Changes to a minibinder against a non-specific protein-tyrosine kinase

The target is a non-specific protein-tyrosine kinase, possibly a single domain of it.

Target sequence: MLSAGKSKITILSKPTSIRSESYRTLRINIEFLAVDREMKTIVVTSSMRGEGKTATTLNLAIAYAQAGKKVLLIDADLRKPGVHLMFEGDNSCGLTNFLANQSTVSEAIQNTDIPNLFIITSGPIPPNPSELLNSQRIDTLLDEIKSDYDVVIIDTPPILGFIEAKMLAAKSSGVLLVLEHGMVKRTVAKRVKDELSSVKANLLGIVMNKMNKKGMAIYHR

Starting binder: MTDEEIAQAWMSSPDGRPVLVLPFPKVKDPEEFERYAERILAQYPEEEREAILAIIRFLRRVFNE

Predicted structure:
């Protein structure tokens, strides 16, 4: 069982804050996009490291769980896994173990102390992350879990520089791109667009992170 | 200031709020885009809406064309 580190998770530590409401708003907006199609699997990526990708993934997953949805959160950032760091518990068996034929899907799925939230952590860091995620076992996993969960949210490495995010985006119902405010350049955004377009990924939207009211005031001048 | 200049001028801060920008690459109909933008903007205080709209328009432009 994974126990949430409440102080590390905004929607749990500051449930009425503007930031926590933004994650609930994000869930609601995704559901509006899903009116005409099932939005079962959502990949979360970023352009670069340090843009708040994993925090967004986790808070979004909890927003879904708090809304009564049965949620599976998968940490597919096998190079720099972060989901298990937000929980007290074990990362000795997770996605790496399943992909390497060392565990079953059910053995990799962990319960949490958050109602409706289940997690596959990354497992141990493998020497060959892109090779493991490029296997047919990822398709097997996604097929086995789709009927058991209302939504599956997958944390990936950044899209620029790591093929794993593009591979998973191609297999997903939709992609959320997390960007840090002030780091969004036209050239970077264009590179991300090109990467997602190359696999015809369904870009659901962009989450602009680390915004503040002082920066917003500039826009009114 | 153009929408791009507004989006680029935002300061990086750990105290910032996430902002959801709906998937503008898939919404080609101007009326459909306006309905989506109105839904998003209604979730924010009125004084923030102009700046958020500028960011939405900037990102739509990059990701649509």
């Amino acid at each position: 069982m994974l126990s949430a580190g409440k102080s590390k998770i905004t929607i749990l530590s500051k449930p009425t804050s503007i930031r926590s409401e933004s994650y609930r708003t994000l869930r609601i907006n995704i559901e509006f996009l899903a009116v005409d199609r099932e939005m079962k699997t959502i990949v979360v990526t970023s352009s670069m490291r340090g843009e708040g990708k994993t925090a967004t993934t986790l808070n979004l997953a909890i927003a879904y769980a708090q809304a009564g949805k049965k949620v599976l959160l998968i940490d597919a950032d096998l190079r720099k896994p972060g989901v298990h760091l937000m929980f007290e518990g074990d990362n000795s068996c997770g996605l790496t173990n399943f992909l390497a034929n060392q565990s079953t899907v059910s053995e990799a799925i962990q319960n949490t102390d958050i109602p409706n939230l289940f997690i596959i952590t990354s497992g141990p860091i493998p020497p060959n992350p892109s090779e493991l995620l490029n296997s047919q076992r990822i398709d097997t996993l996604l097929d086995e879990i789709k009927s058991d969960y209302d939504v599956v949210i997958i944390d990936t490495p950044p899209i620029l520089g790591f093929i794993e995010a593009k591979m998973l985006a191609a297999k997903s119902s939709g992609v959320l791109l997390v960007l840090e405010h002030g780091m969004v350049k036209r050239t970077v955004a264009k590179r991300v667009k090109d990467e997602l377009s190359s696999v015809k990924a369904n870009l659901l939207g962009i989450v602009m992170n680390k915004m503040n009211k002082k920066g917003m005031a500039i826009y009114h001048r | 200031m153009t929408d791009e200049e507004i989006a680029q001028a935002w300061m990086s801060s750990p105290d910032g709020r996430p902002v959801l920008v709906l998937p503008f690459p898939k919404v080609k109909d101007p009326e459909e885009f306006e309905r989506y933008a109105e839904r998003i903007l209604a979730q924010y205080p009125e004084e923030e809406r102009e700046a958020i709209l500028a960011i939405i328009r900037f990102l739509r432009r990059v990701f649509n064309e």

All structures and effects on binding described here are computed predictions, not measurements.

Step 1. Ile6→Val + Pro18→Tyr alters the first helix and a loop of the starting binder, which has no reliable placement on the target. Predicted affinity stays about the same. The variant cannot be placed either, and the starting design remains the baseline.

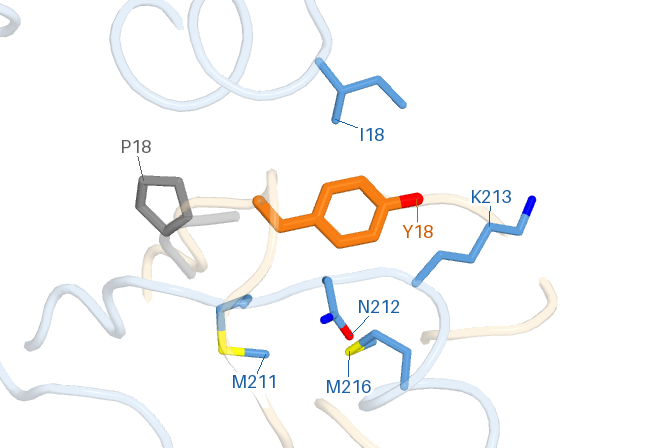
Pro18→Tyr near target Ile18, Met211 and Asn212, with the old binder laid onto the new pose, the old side chain gray, the new one orange and target residues blue. In every panel, a dashed line is a polar contact in that particular model; a bond that most other predictions lack is treated as absent in the text.

Step 2. Val19→Ile lengthens a side chain in the binder's strand, whose contacts are so far undefined. Predicted affinity rises, and this becomes the baseline. Ile19 forms a backbone hydrogen bond with target Met208. Valine has the same backbone, so the extra carbon probably helps indirectly, by settling the strand against the target's.

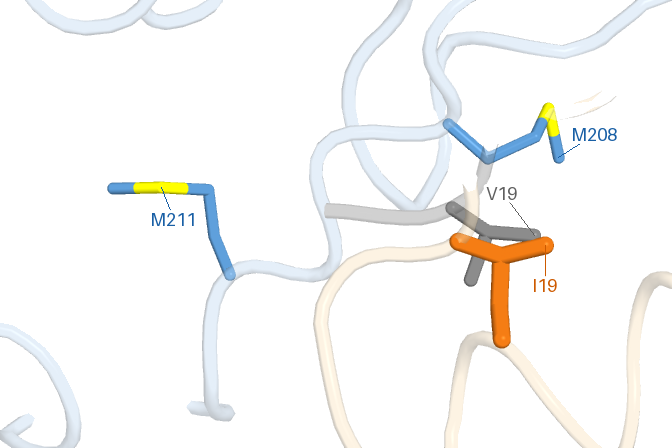
Val19→Ile beside target Met208 and Met211.

Step 3. Leu59→Lys replaces a third-helix residue resting on target Ile206 and Met208. Predicted affinity falls sharply, and the change is dropped. The binder loses its defined position, likely because burying a charge against this hydrophobic patch is costly.

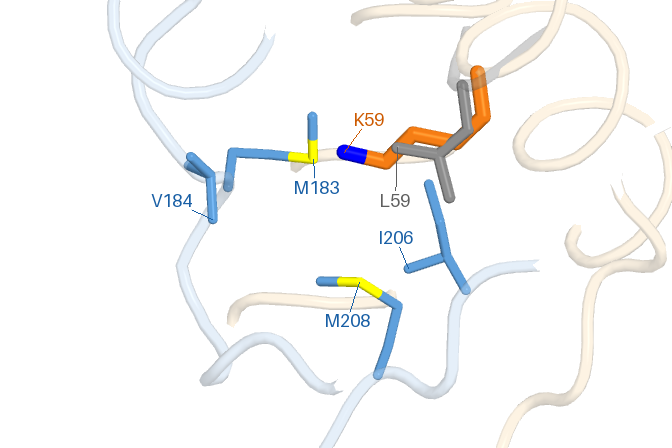
Leu59→Lys with target Val184, Ile206 and Met208.

Step 4. Pro18→Trp changes a loop residue lying against target Arg19 and Ser22. It is predicted to diminish binding and is not kept. No dependable pose emerges; the bulky ring may fit this polar site poorly.

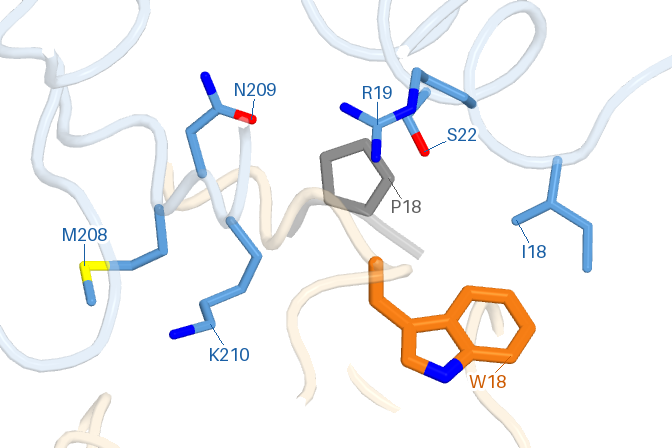
Pro18→Trp near target Arg19, Ser22 and Lys210.

Step 5. Pro18→Lys replaces the same proline beside target Arg19 and Ser22. Predicted affinity holds level, so the baseline stands. Lys18 touches Arg19 and makes a backbone hydrogen bond with target Lys210, while the binder's C-terminal end gains contacts with target Val192 and Lys193. Placing lysine among positive charges may offset these gains.

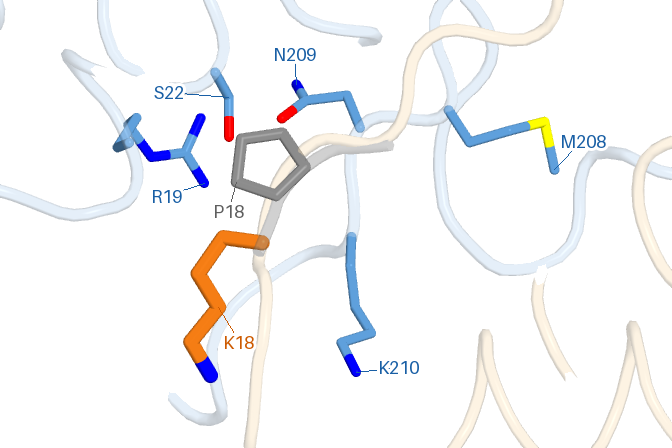
Pro18→Lys near target Arg19, Ser22 and Lys210.

Step 6. Pro18→Glu + Val62→Gln changes that proline and a third-helix valine that grazes target Arg186, Ala189 and Lys193. There is little difference in predicted affinity, and neither is kept. Glu18 hydrogen-bonds to target Ser22 and Tyr23, and Gln62 only skims the surface. The added bonds bring no evident net benefit.

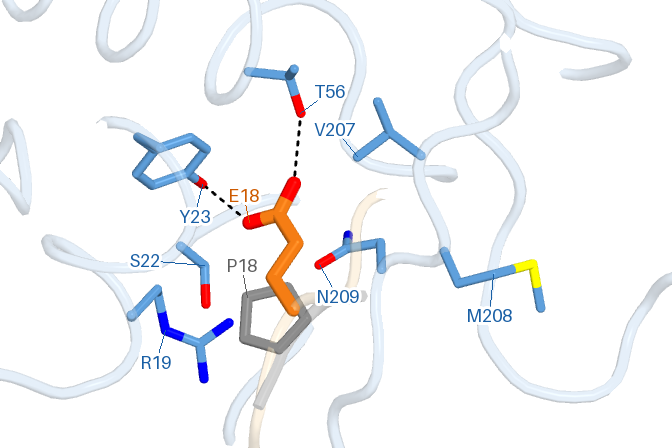
Pro18→Glu with target Arg19, Ser22, Tyr23 and Val207.

Step 7. Arg17→Gly removes a loop side chain at a position touching target Ile18. Predicted affinity falls, so arginine stays. The variant's placement is uncertain, perhaps because glycine gives up that contact and loosens the loop.

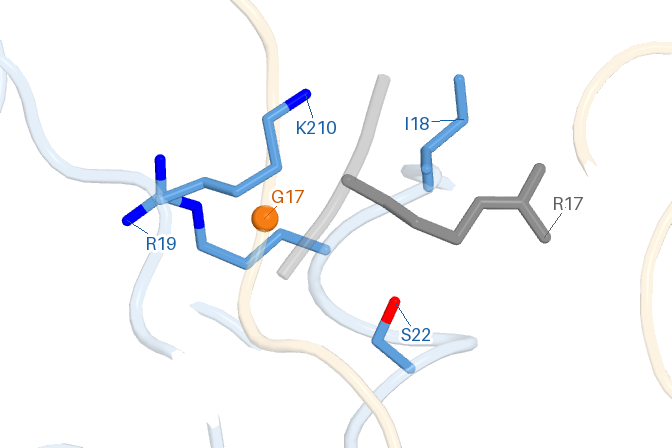
Arg17→Gly near target Ile18 and Arg19.

Step 8. Ala51→Gly alters a third-helix residue with no consistent target contact. This is predicted to diminish binding and is discarded. The complex becomes poorly defined. Direct contacts do not explain why, but glycine may destabilize the helix.

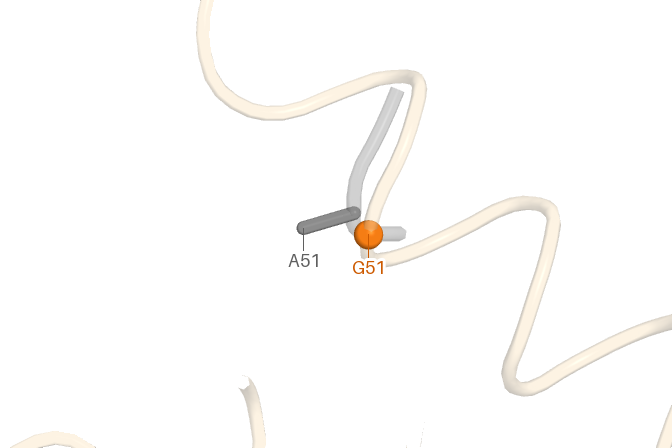
Ala51→Gly, with no target residue near enough to draw.

Step 9. Pro18→Glu + Leu59→Phe changes the proline against target Arg19 and Ser22 and the leucine against target Ile206 and Met208. The pair is predicted to boost binding and joins the baseline. Glu18 forms a salt bridge with Arg19 and a backbone hydrogen bond with target Lys210. Phe59 keeps leucine's partners and also reaches target Leu179 and Val184. Charge pairing and fuller hydrophobic packing may both help; neither change is tested alone.

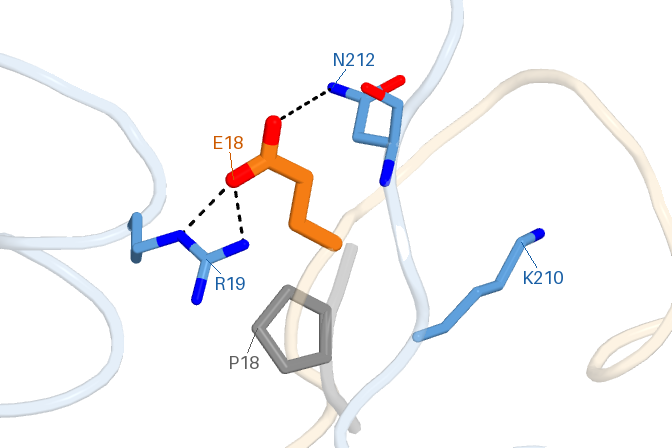
Pro18→Glu with target Arg19, Lys210 and Asn212, the old binder laid onto the new pose.

Step 10. Val21→Asn + Phe24→Gly changes a strand residue touching target Leu26 and a loop residue whose backbone bonds to target Leu204. Predicted affinity rises sharply, and both are carried forward. Asn21 still touches Leu26 and adds a hydrogen bond to the backbone of target Ser22. Gly24 keeps the Leu204 bond, while binder Pro25 settles onto target Leu203 and Ile206. The gain could come from the new bond, an easier turn at glycine, or both.

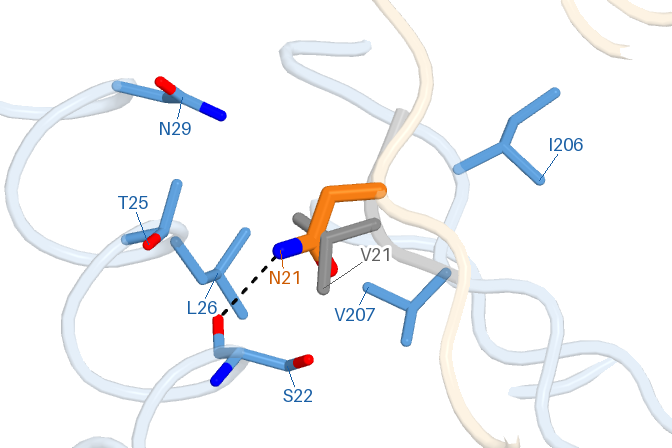
Val21→Asn with target Ser22, Thr25 and Leu26.

Step 11. Tyr36→Val + Phe63→Pro replaces a second-helix ring lying on target Phe32 and Leu33 and a third-helix ring lying on target Lys193 and Leu203. Predicted affinity falls steeply, leaving the baseline as it is. No clear binding position remains. Lost aromatic packing and helix distortion by proline are both plausible causes.

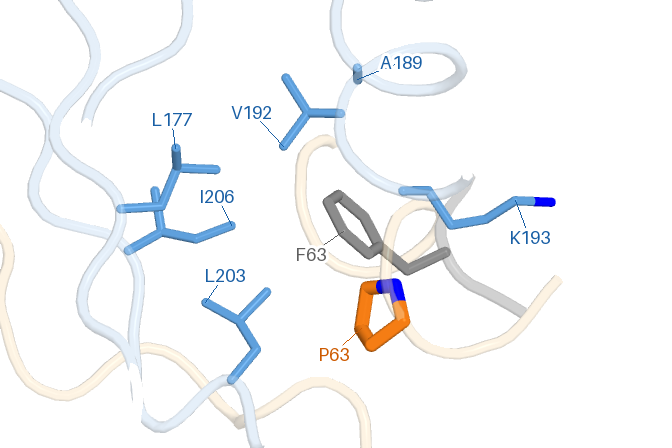
Phe63→Pro near target Lys193 and Leu203, the variant laid onto the baseline pose.

Step 12. Gly16→Ala adds a methyl group at a loop position without a persistent target contact. Predicted affinity rises, giving a new baseline. The backbones of binder Ala16, Arg17 and Glu18 now hydrogen-bond to target Lys210, His181 and Arg19, respectively, although binder Gln8 and Trp10 lose packing. Alanine probably restricts the loop to a shape suited to these bonds.

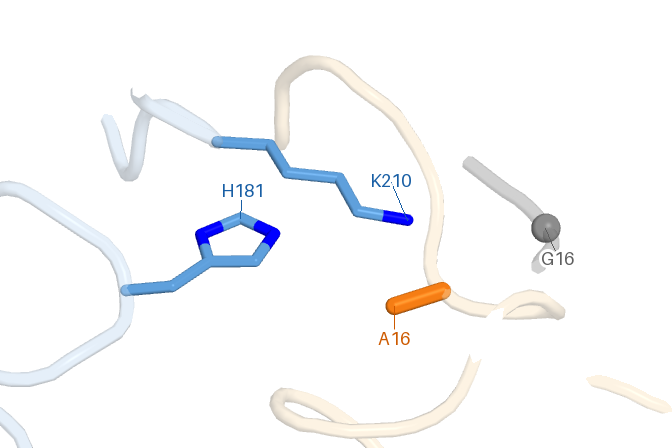
Gly16→Ala with target His181 and Lys210, the old binder laid onto the new pose.

Step 13. Leu22→Ile changes a strand residue that pairs with the backbone of target Ile206 and nestles against Ile206 and Met208. It is predicted to diminish binding greatly, so leucine stays. Ile22 keeps the Ile206 interactions but misses Met208, and binder Ser13 and Pro25 lose contacts with target Lys210 and Ile206, respectively. Shape seems to matter here, since isoleucine is similarly hydrophobic but branches closer to the backbone.

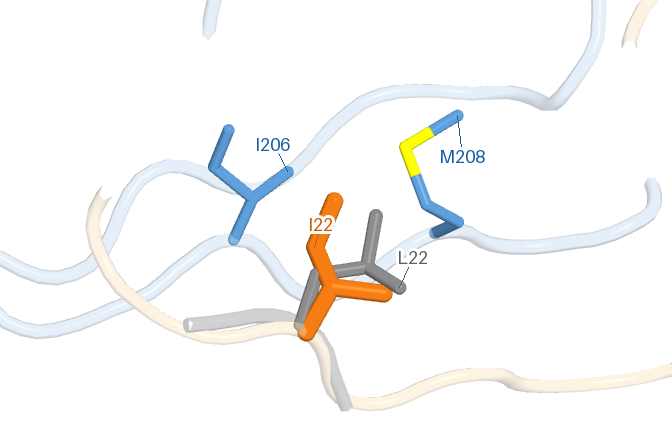
Leu22→Ile with target Ile206 and Met208.

Step 14. Ser12→Asn + Ile40→Lys alters a first-helix residue with no lasting target contact and a second-helix residue that brushes target Asn29. A large fall in predicted affinity rules out the pair. The binder no longer docks reliably. Such sparse contacts do not account for this, though the binder's own fold may be disturbed.

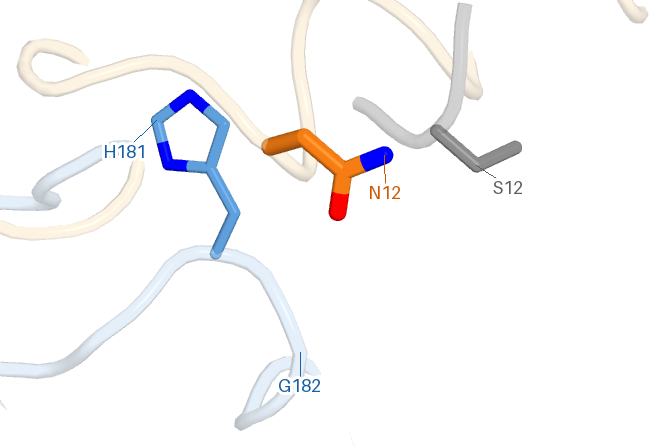
Ser12→Asn near target His181 and Gly182, the variant laid onto the baseline pose.

Step 15. Pro23→Met changes the end of the strand, in light contact with target Leu204 and Gly205. Predicted affinity falls far below the baseline, and proline is retained. The variant has no settled pose, suggesting that proline's rigid ring holds the neighbouring backbone in position for pairing.

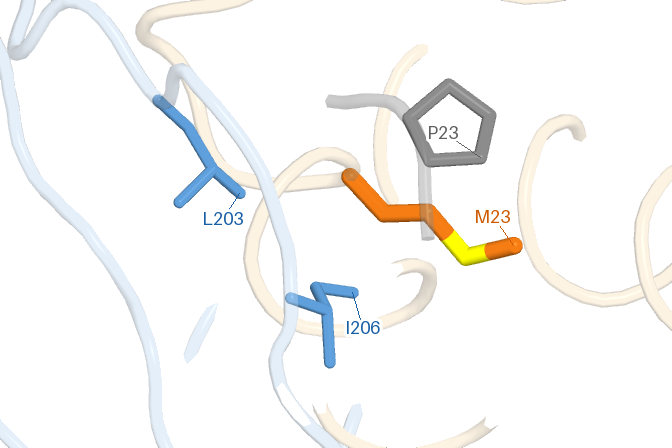
Pro23→Met near target Leu203 and Ile206, the variant laid onto the baseline pose.

Step 16. Met11→Thr + Asn21→Trp replaces a first-helix methionine against target His181, Val184 and Met208, and the asparagine contacting target Ser22 and Leu26. Together they are predicted to diminish binding severely, and both are dropped. Thr11 makes no stable contact. Trp21 spreads over a wider surface, including target Leu26, Asn29 and Val207, but lacks the Ser22 bond. Binder Arg61 also ends up near the like-charged target Arg186. These costs apparently outweigh tryptophan's extra packing.

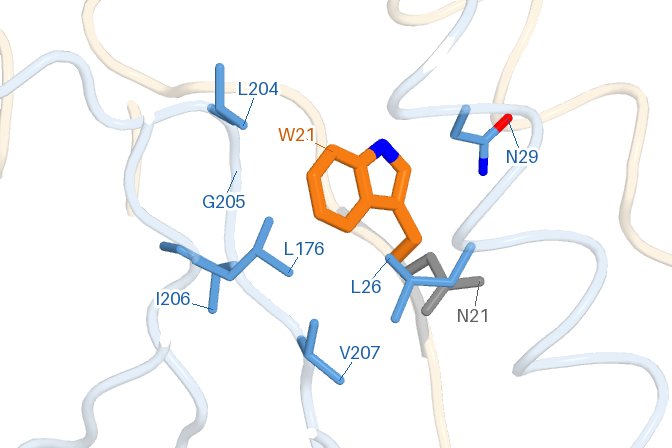
Asn21→Trp with target Leu26, Asn29, Leu204 and Val207.

Step 17. Glu4→His + Ala16→Leu changes a first-helix residue at the fringe of target Val184, Lys185 and Arg186, and the alanine bonded to target Lys210. Predicted affinity falls heavily, and the baseline is unchanged. His4 has no regular contact, Leu16 leans on Lys210 without the hydrogen bond, and binder Arg17 and Glu18 lose their backbone bonds to target His181 and Arg19. Leucine may displace the loop, or removing a negative charge near basic residues may weaken attraction.

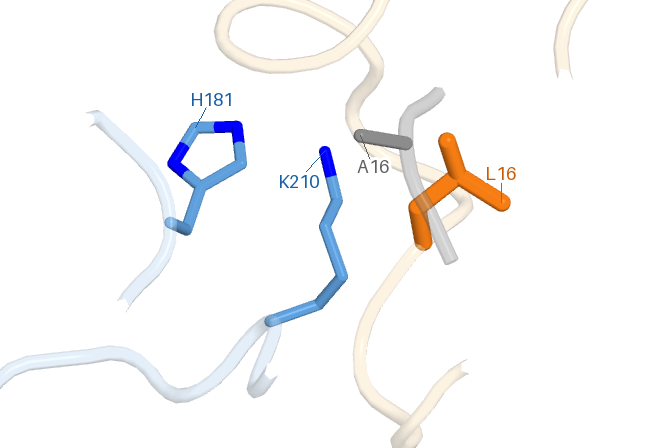
Ala16→Leu with target His181 and Lys210.

The best design is the baseline from step 12, with predicted affinity far above the start. It carries Gly16→Ala + Pro18→Glu + Val19→Ile + Val21→Asn + Phe24→Gly + Leu59→Phe.

Final binder: MTDEEIAQAWMSSPDAREILNLPGPKVKDPEEFERYAERILAQYPEEEREAILAIIRFFRRVFNE

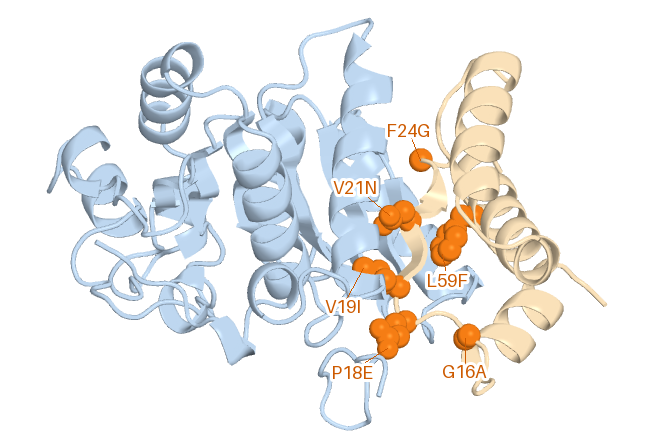
The final complex, with the target pale blue, the binder pale orange and side chains that differ from the start as orange spheres.

For this target, the predictions favor a binder strand running along the target's own, with the backbones of binder Leu20, Leu22 and Gly24 bonded to target Met208, Ile206 and Leu204. Along this stretch they prefer isoleucine at 19, leucine at 22 and proline at 23. A hydrogen-bonding Asn21 and a flexible Gly24 are favored as a pair. In the preceding loop, a small Ala16 appears to support backbone bonding, and an acidic Glu18 complements target Arg19, though its separate contribution is unknown.

The predictions also favor large hydrophobic side chains on the binder's helices. Met11 and Phe59 cover the patch around target Val184 and Met208, Phe63 meets target Leu203, and Tyr36 covers target Phe32 and Leu33; most of this evidence comes from paired changes. They disfavor lysine at binder position 59, tryptophan at 18, isoleucine at 22, methionine at 23, and glycine at 17 or 51. Residues with little target contact deserve care too, since they may maintain the shape that presents the interface.